Q: What surface of the target does the binder cover?

A: The target is an IS3 family transposase from Streptomycetaceae. The binder, a nanobody, covers its N-terminal tail, the helices that follow and a turn between two of them. All structures and binding effects here, however plausible, are computed and not measured.

Q: Here is the target: MPAPRKYPDELRERAVREVRSTGRPVTHVARDLGIHKEALRSWVRQAEADAGERDDRLTSSELEELKQLRKENAELRRANEILKAASVFFAQEIDRPRTRPSR

And the starting nanobody: DVQLVESGGGLVQPGGSLRLSCVASGFTFFDYAMGWVRQAPGKGLEWVSDIFGLGIAEYADSVKGRFAISRDNAKNTLYLQMNRLKPEDTAVYYCARHSGDDDDSEVYYIDIAGQGTQVTVSS

Computed backbone of the complex, before any changes:
């Protein structure tokens, strides 16, 4: 079977607009569009966050920044572990009187 | 119980047209997004088109402008109108019912597909 597909942006935008502009229940709008109701609930909550109407969810911009910061943190942790390992190796090399590992 | 039965395939010359049908039973047809996928000889499955509510449809770039997906909810039937057919459209075409993912709100997937109908485009 093919990989899962992302819902089209047009569909998401229309569905959210329908809920927010008309006040229709999420379940009714989702059924009319043939989409999963929990997906529509999530999209509406995200739109409210992005509009500053709620603060219990990060905006889309904040979520992207968090993702970027987590990526950078992982890279920095990996680099630090490499430097730590290299420092231990060099410390051992300095203290090794006659048994250099290059042989 | 849940069945999707495709028909309307056949042999057609390049530039020709075919209309595929898919009759659904065993579920509330109106409640589901539907679509078509195809498998050319020796290839994996390729997405062709999906239809949602309120006239929203999507197409793969390779068929956009030539194929038109539609549905008749009163007849529980999904259609694919295929025009200006090319030899590269030769494949088994499968009707698909879509479902959302409880854990990922951004995606949907095929939960049931039919047995397929063969389309062959050849001189």
């Amino acid at each position: 079977m093919p990989a899962p597909r992302k819902y089209p942006d047009e569909l998401r935008e229309r569905a959210v607009r329908e809920v927010r502009s008309t006040g229709r229940p999420v379940t009714h709008v989702a059924r009319d569009l043939g989409i999963h109701k929990e997906a529509l609930r999530s999209w509406v909550r995200q739109a409210e966050a992005d509009a500053g109407e709620r603060d219990d969810r990060l905006t889309s911009s904040e979520l992207e920044e968090l993702k970027q910061l987590r990526k950078e943190n992982a890279e920095l942790r990996r680099a630090n572990e490499i430097l730590k390992a290299a420092s231990v190796f060099f410390a051992q090399e300095i203290d090794r009187p006659r048994t250099r590992p290059s042989r | 119980d849940v069945q999707l039965v495709e028909s309307g395939g056949g042999l057609v010359q390049p530039g020709g047209s075919l209309r595929l049908s898919c009759v659904a039973s065993g579920f509330t047809f109106f409640d589901y997004a539907m679509g078509w996928v195809r498998q050319a000889p020796g290839k994996g499955l390729e997405w062709v088109s999906d239809i949602f509510g309120l006239g929203i449809a999507e197409y793969a770039d390779s068929v956009k402008g030539r194929f038109a997906i539609s549905r008749d909810n009163a007849k529980n039937t999904l259609y694919l109108q295929m025009n200006r057919l090319k030899p590269e459209d030769t494949a088994v075409y499968y009707c698909a019912r879509h479902s959302g993912d409880d854990d990922d709100s951004e995606v949907y997937y095929i939960d049931i597909a039919g047995q397929g109908t063969q389309v062959t485009v050849s001189s």

Numbering runs sequentially along each chain, with no antibody scheme. Should I prioritize the binder mutation F30S?

A: Yes, predicted binding rises. F30 only grazes target R31 and D32, and serine just brushes R31. The contacts explain little, though shedding a mostly unused hydrophobic ring may help. This mutant becomes the reference, the best design so far, on which new mutations are made and judged.

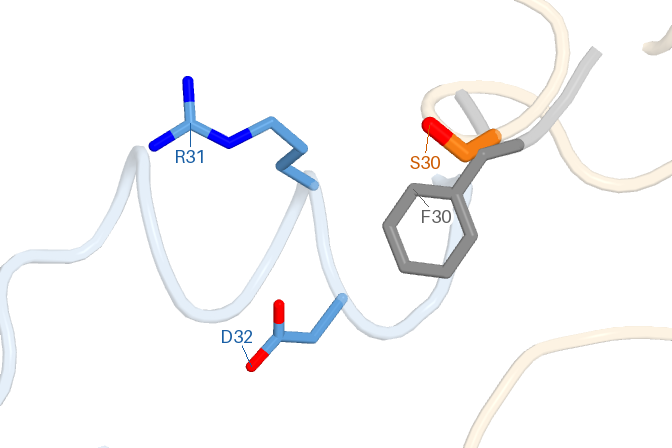
F30S beside target R31 and D32, with the old side chain gray, the new one orange and target residues blue. Here and below, any dashes link polar atoms that lie close in one sampled model; the discussion ignores those that don't recur across predictions.

Q: True or false: F52Y+E58F binds less well than the reference.

A: False; it is predicted to bind better. E58 meets only target P8, whereas phenylalanine covers P8, E10 and L11. Y52 keeps target L11 and I35 but leaves Y7 and P8, and binder D50 loses its salt bridge to target R5. Broader packing at 58 may outweigh such losses. Both mutations carry forward.

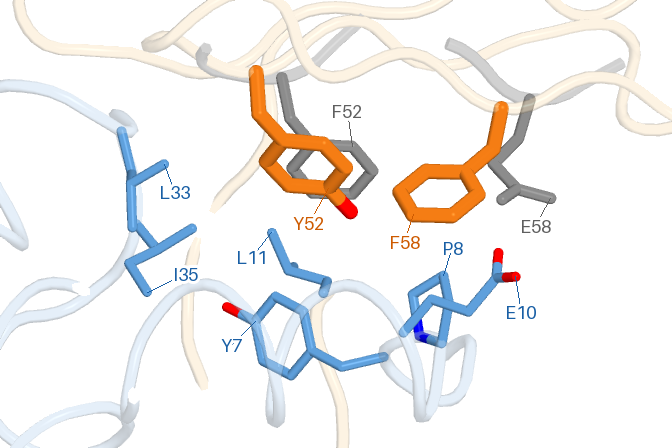
F52Y+E58F among target Y7, P8, E10, L11 and I35.

Q: Is Y52F+L54F+S105P a favourable change?

A: Yes, the prediction is favourable. F52 regains target Y7, and F54 adds target D32 to E18 and L33. P105 gives up hydrogen bonds to target S42 and W43 but rests against H36, E38 and A39. The D50 salt bridge returns, and binder E106 engages target W43. No mutation can be credited alone, and all three enter the reference.

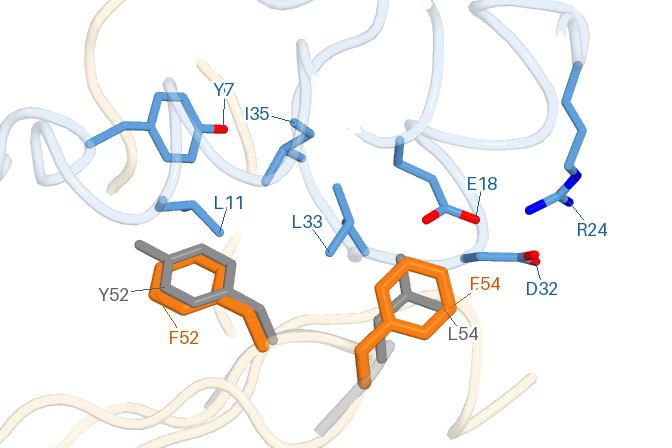
Y52F+L54F among target Y7, L11, E18, D32, L33 and I35.

Q: Should I prioritize G100S+Y108N?

A: No, predicted binding falls. S100 gains a hydrogen bond to target Y7. N108 keeps the backbone pairing with target R5, but loses tyrosine's additional hydrogen bond to R5 and its packing against R5 and K6, probably the greater effect. The reference stands.

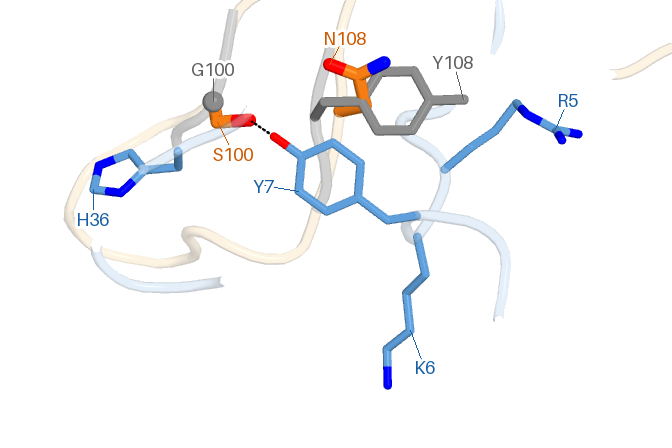
G100S+Y108N near target R5, K6, Y7 and H36.

Q: True or false: F54Y+Y108R weakens binding.

A: True, it is predicted to bind far less well. No reliable pose emerges, so the new contacts are unknown. Arginine would bring positive charge beside target R5 and K6, a plausible problem, but this pair cannot separate the two mutations.

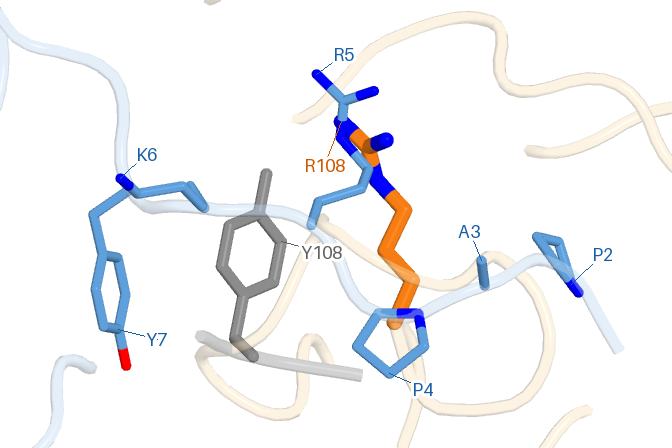
Y108R laid onto the reference pose, beside target P4, R5, K6 and Y7.

Q: Could you say whether G53K+I110Y is favourable?

A: It is strongly unfavourable in the prediction. G53 makes a backbone hydrogen bond with target L33. Lysine loses it, despite touching target R31 through G34 and bonding to the R31 backbone, so this close approach may need glycine. Y110 also keeps target P2 but loses M1.

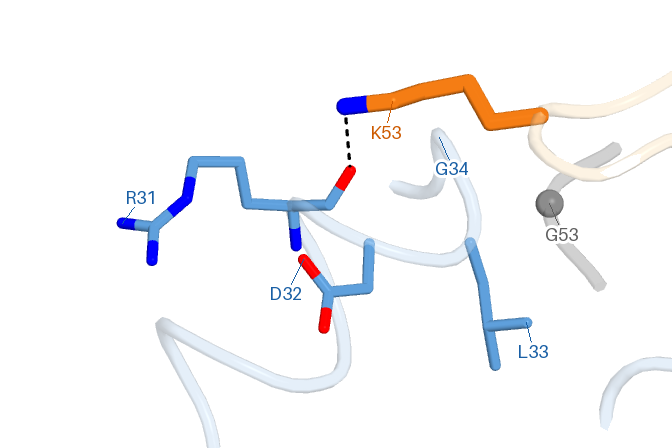
G53K against target R31, D32, L33 and G34.

Q: Should Y108V be a priority?

A: No, modelled binding falls. Valine preserves the backbone pairing with target R5 and contact with R5 and Y7, but loses K6 and the extra hydrogen bond to R5. A short hydrophobic group apparently does only part of tyrosine's job.

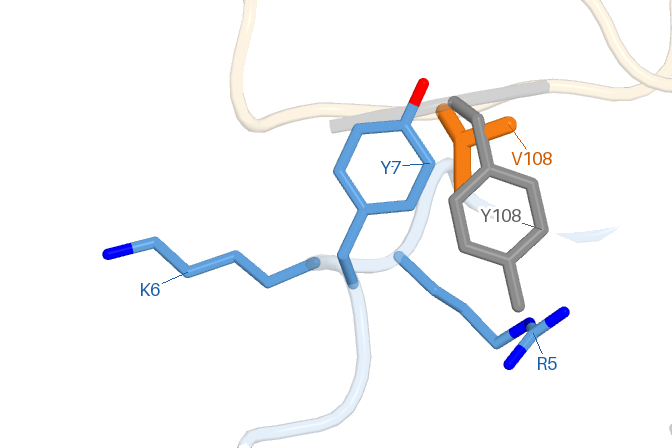
Y108V beside target R5, K6 and Y7.

Q: True or false: F58W+Y108S+Y109N falls short of the reference.

A: True, by a large predicted margin, and its placement is uncertain. In the reference, Y108 and Y109 line the target's tail from P4 to Y7. Removing both rings while enlarging the one at 58 may be too disruptive, though the blame cannot be divided.

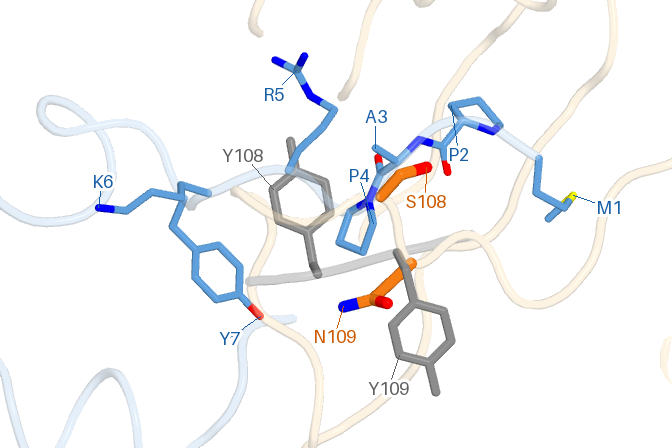
Y108S+Y109N laid onto the reference pose, along target M1 to Y7.

Q: Is E106D+Y108R favourable?

A: No, it is computed to be unfavourable. The shorter D106 retains hydrogen bonds to target Y7 and W43, but loses the R12 salt bridge and packing against W43. R108 bonds to the backbone of target K6 while placing its charge near R5. Either mutation could contribute.

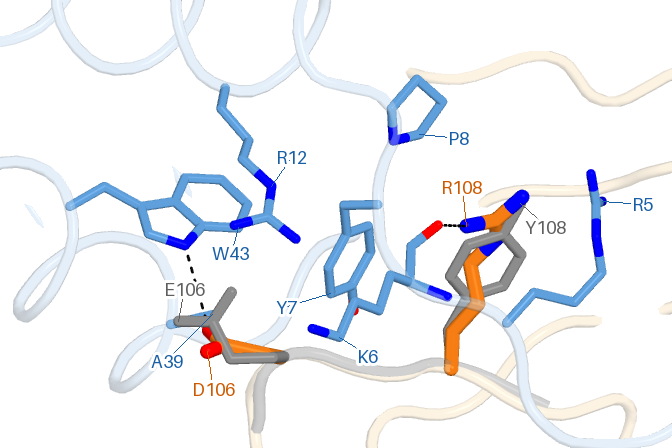
E106D+Y108R among target R5, K6, Y7, R12 and W43.

Q: Would you prioritize F58S+E106D?

A: No, binding is expected to fall. Serine scarcely reaches target P8, where phenylalanine spans P8, E10 and L11. Here D106 keeps the salt bridge to target R12, yet again stops packing against W43. Reduced surface coverage at both positions is a likely cost.

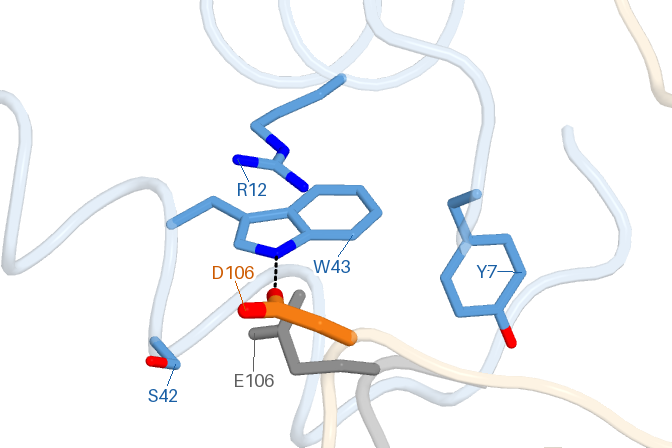
E106D near target Y7, R12, S42 and W43.

Q: True or false: with F58E, the binder no longer holds on as well.

A: True, predicted binding weakens. Glutamate still meets target P8, but loses the packing against E10 and L11 and sits near E10's like charge. This isolates position 58 and supports the idea that phenylalanine helps in F52Y+E58F.

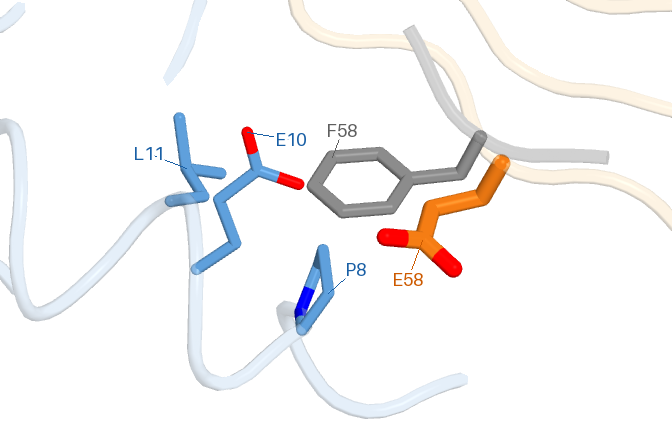
F58E beside target P8, E10 and L11.

Q: Is D50W+I56E+F58W a favourable combination?

A: No, it is predicted to be highly unfavourable, with no dependable pose to inspect. D50W removes the charge that pairs with target R5, I56E puts an acid where isoleucine meets target L11 and R14, and F58W adds bulk. Any of these might matter.

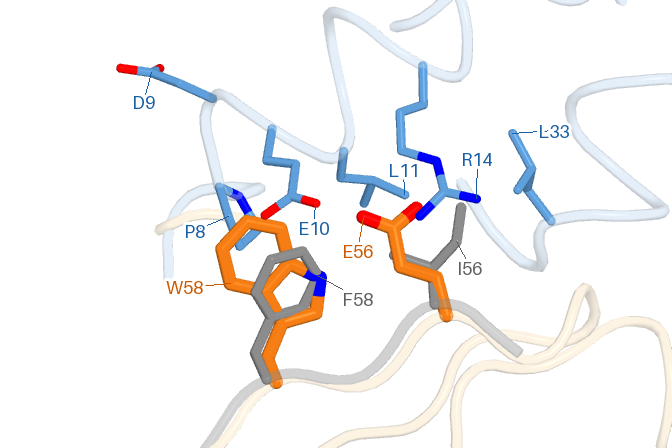
I56E+F58W laid onto the reference pose, near target P8, E10, L11 and R14.

Q: Should I prioritize Y108H?

A: No, predicted binding falls sharply. Histidine hydrogen-bonds to the backbone of target R5 and still lies against R5 and Y7, but loses K6. That modest change in contacts does not fully explain so large a drop.

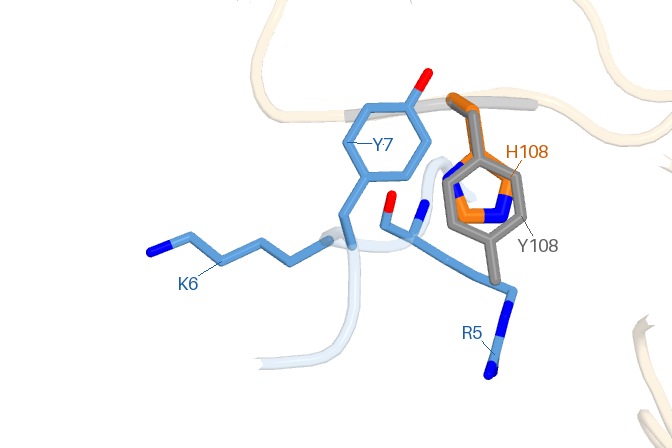
Y108H beside target R5, K6 and Y7.

Q: True or false: Y32L+A33Q+V107Y binds less well.

A: True, much less well, as modelled. Binder position 32 loses a faint contact with target G34, Q33 now presses on target L33 and G34, and Y107 meets the same target residues as valine, P4 to K6. Binder I110 trades target P2 for R5. Crowding is possible, but the contacts show no clear cause.

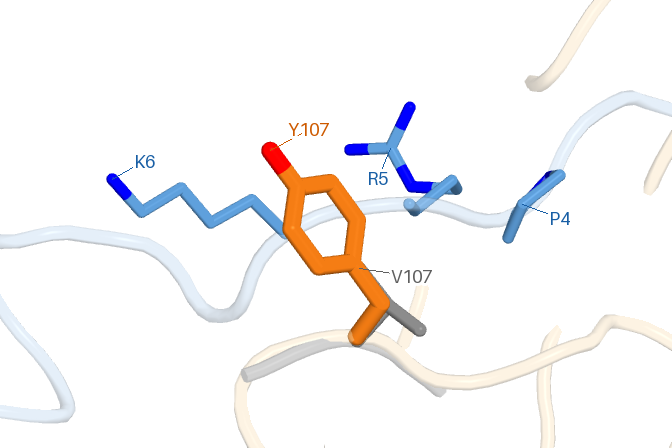
V107Y against target P4, R5 and K6.

Q: Could A33W+P105I+Y108W be favourable?

A: The prediction is strongly unfavourable and gives no trustworthy pose. All three side chains grow, at sites facing the target's G34, its H36 to A39 stretch and its tail, respectively. There may be too little room for them.

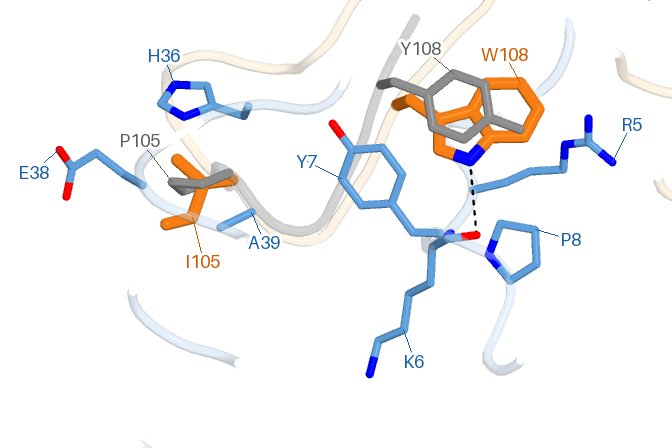
P105I+Y108W laid onto the reference pose, near target R5, K6, Y7, H36, E38 and A39.

Q: Is F54Y+I110V worth prioritizing?

A: There is no particular reason to; predicted binding is about the same. Y54 keeps target E18, D32 and L33 and adds a hydrogen bond to R24, while V110 still covers target M1 and P2. The reference stays. This tolerance suggests that Y108R is the main liability in F54Y+Y108R.

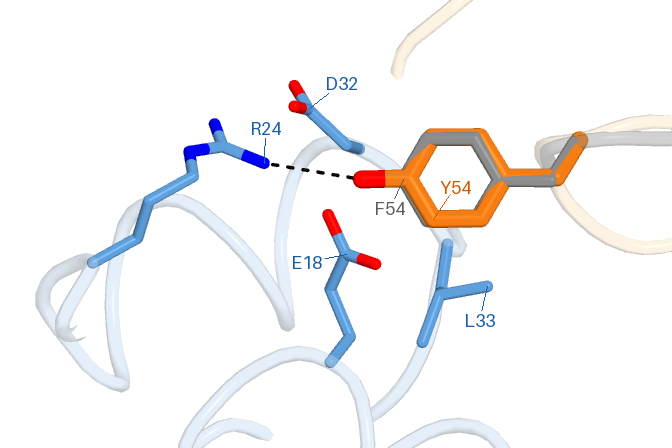
F54Y among target E18, R24, D32 and L33.

Q: True or false: Y108R alone weakens binding.

A: True, it is predicted to bind less well. Arginine keeps the backbone pairing with target R5 and bonds to the K6 backbone, but no longer packs against either and probably repels R5. The drop is smaller than with F54Y+Y108R, for reasons the contacts leave open.

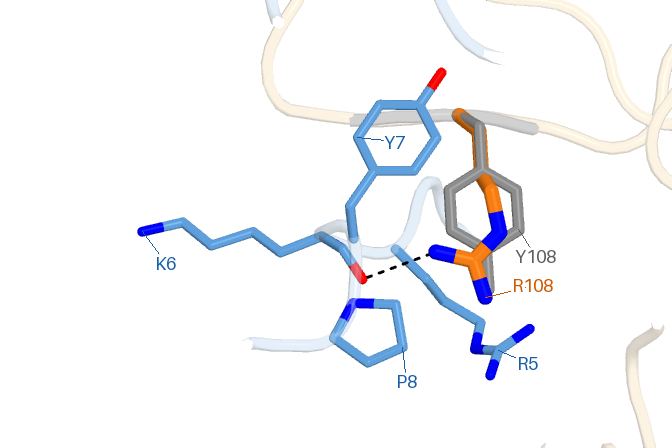
Y108R beside target R5, K6, Y7 and P8.

Q: Which design ranks highest overall?

A: The one carrying F30S+L54F+E58F+S105P, with position 52 back at phenylalanine. It is predicted to bind far better than the start, and its interface is modelled with confidence.

Its sequence is: DVQLVESGGGLVQPGGSLRLSCVASGFTFSDYAMGWVRQAPGKGLEWVSDIFGFGIAFYADSVKGRFAISRDNAKNTLYLQMNRLKPEDTAVYYCARHSGDDDDPEVYYIDIAGQGTQVTVSS

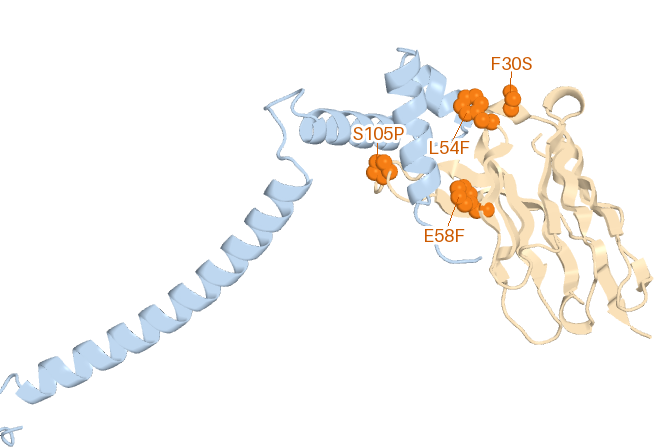
The whole final complex, with the target pale blue, the binder pale orange and side chains that differ from the start as orange spheres.

Q: What does this target want from a binder?

A: The predictions favour binder residues 106 to 110 lying along the target's tail, with backbone hydrogen bonds to its R5 and Y7. Tyrosine is preferred at 108, where valine, histidine and arginine each fall short. Acidic binder residues D50 and E106 pair with target R5 and R12, and the glutamate also packs against target W43.

They also favour hydrophobic cover around target L11 from binder F52, I56 and F58, with the clearest evidence for F58. An aromatic ring at binder 54, glycine at 53, proline at 105 and isoleucine or valine at 110 appear suitable, though these are judged only in combinations. Serine is preferred to phenylalanine at 30.

The predictions argue against an acid near target E10, a positive charge near target R5 and, less certainly, extra bulk at binder positions 33 and 53, which face the target's L33 and G34.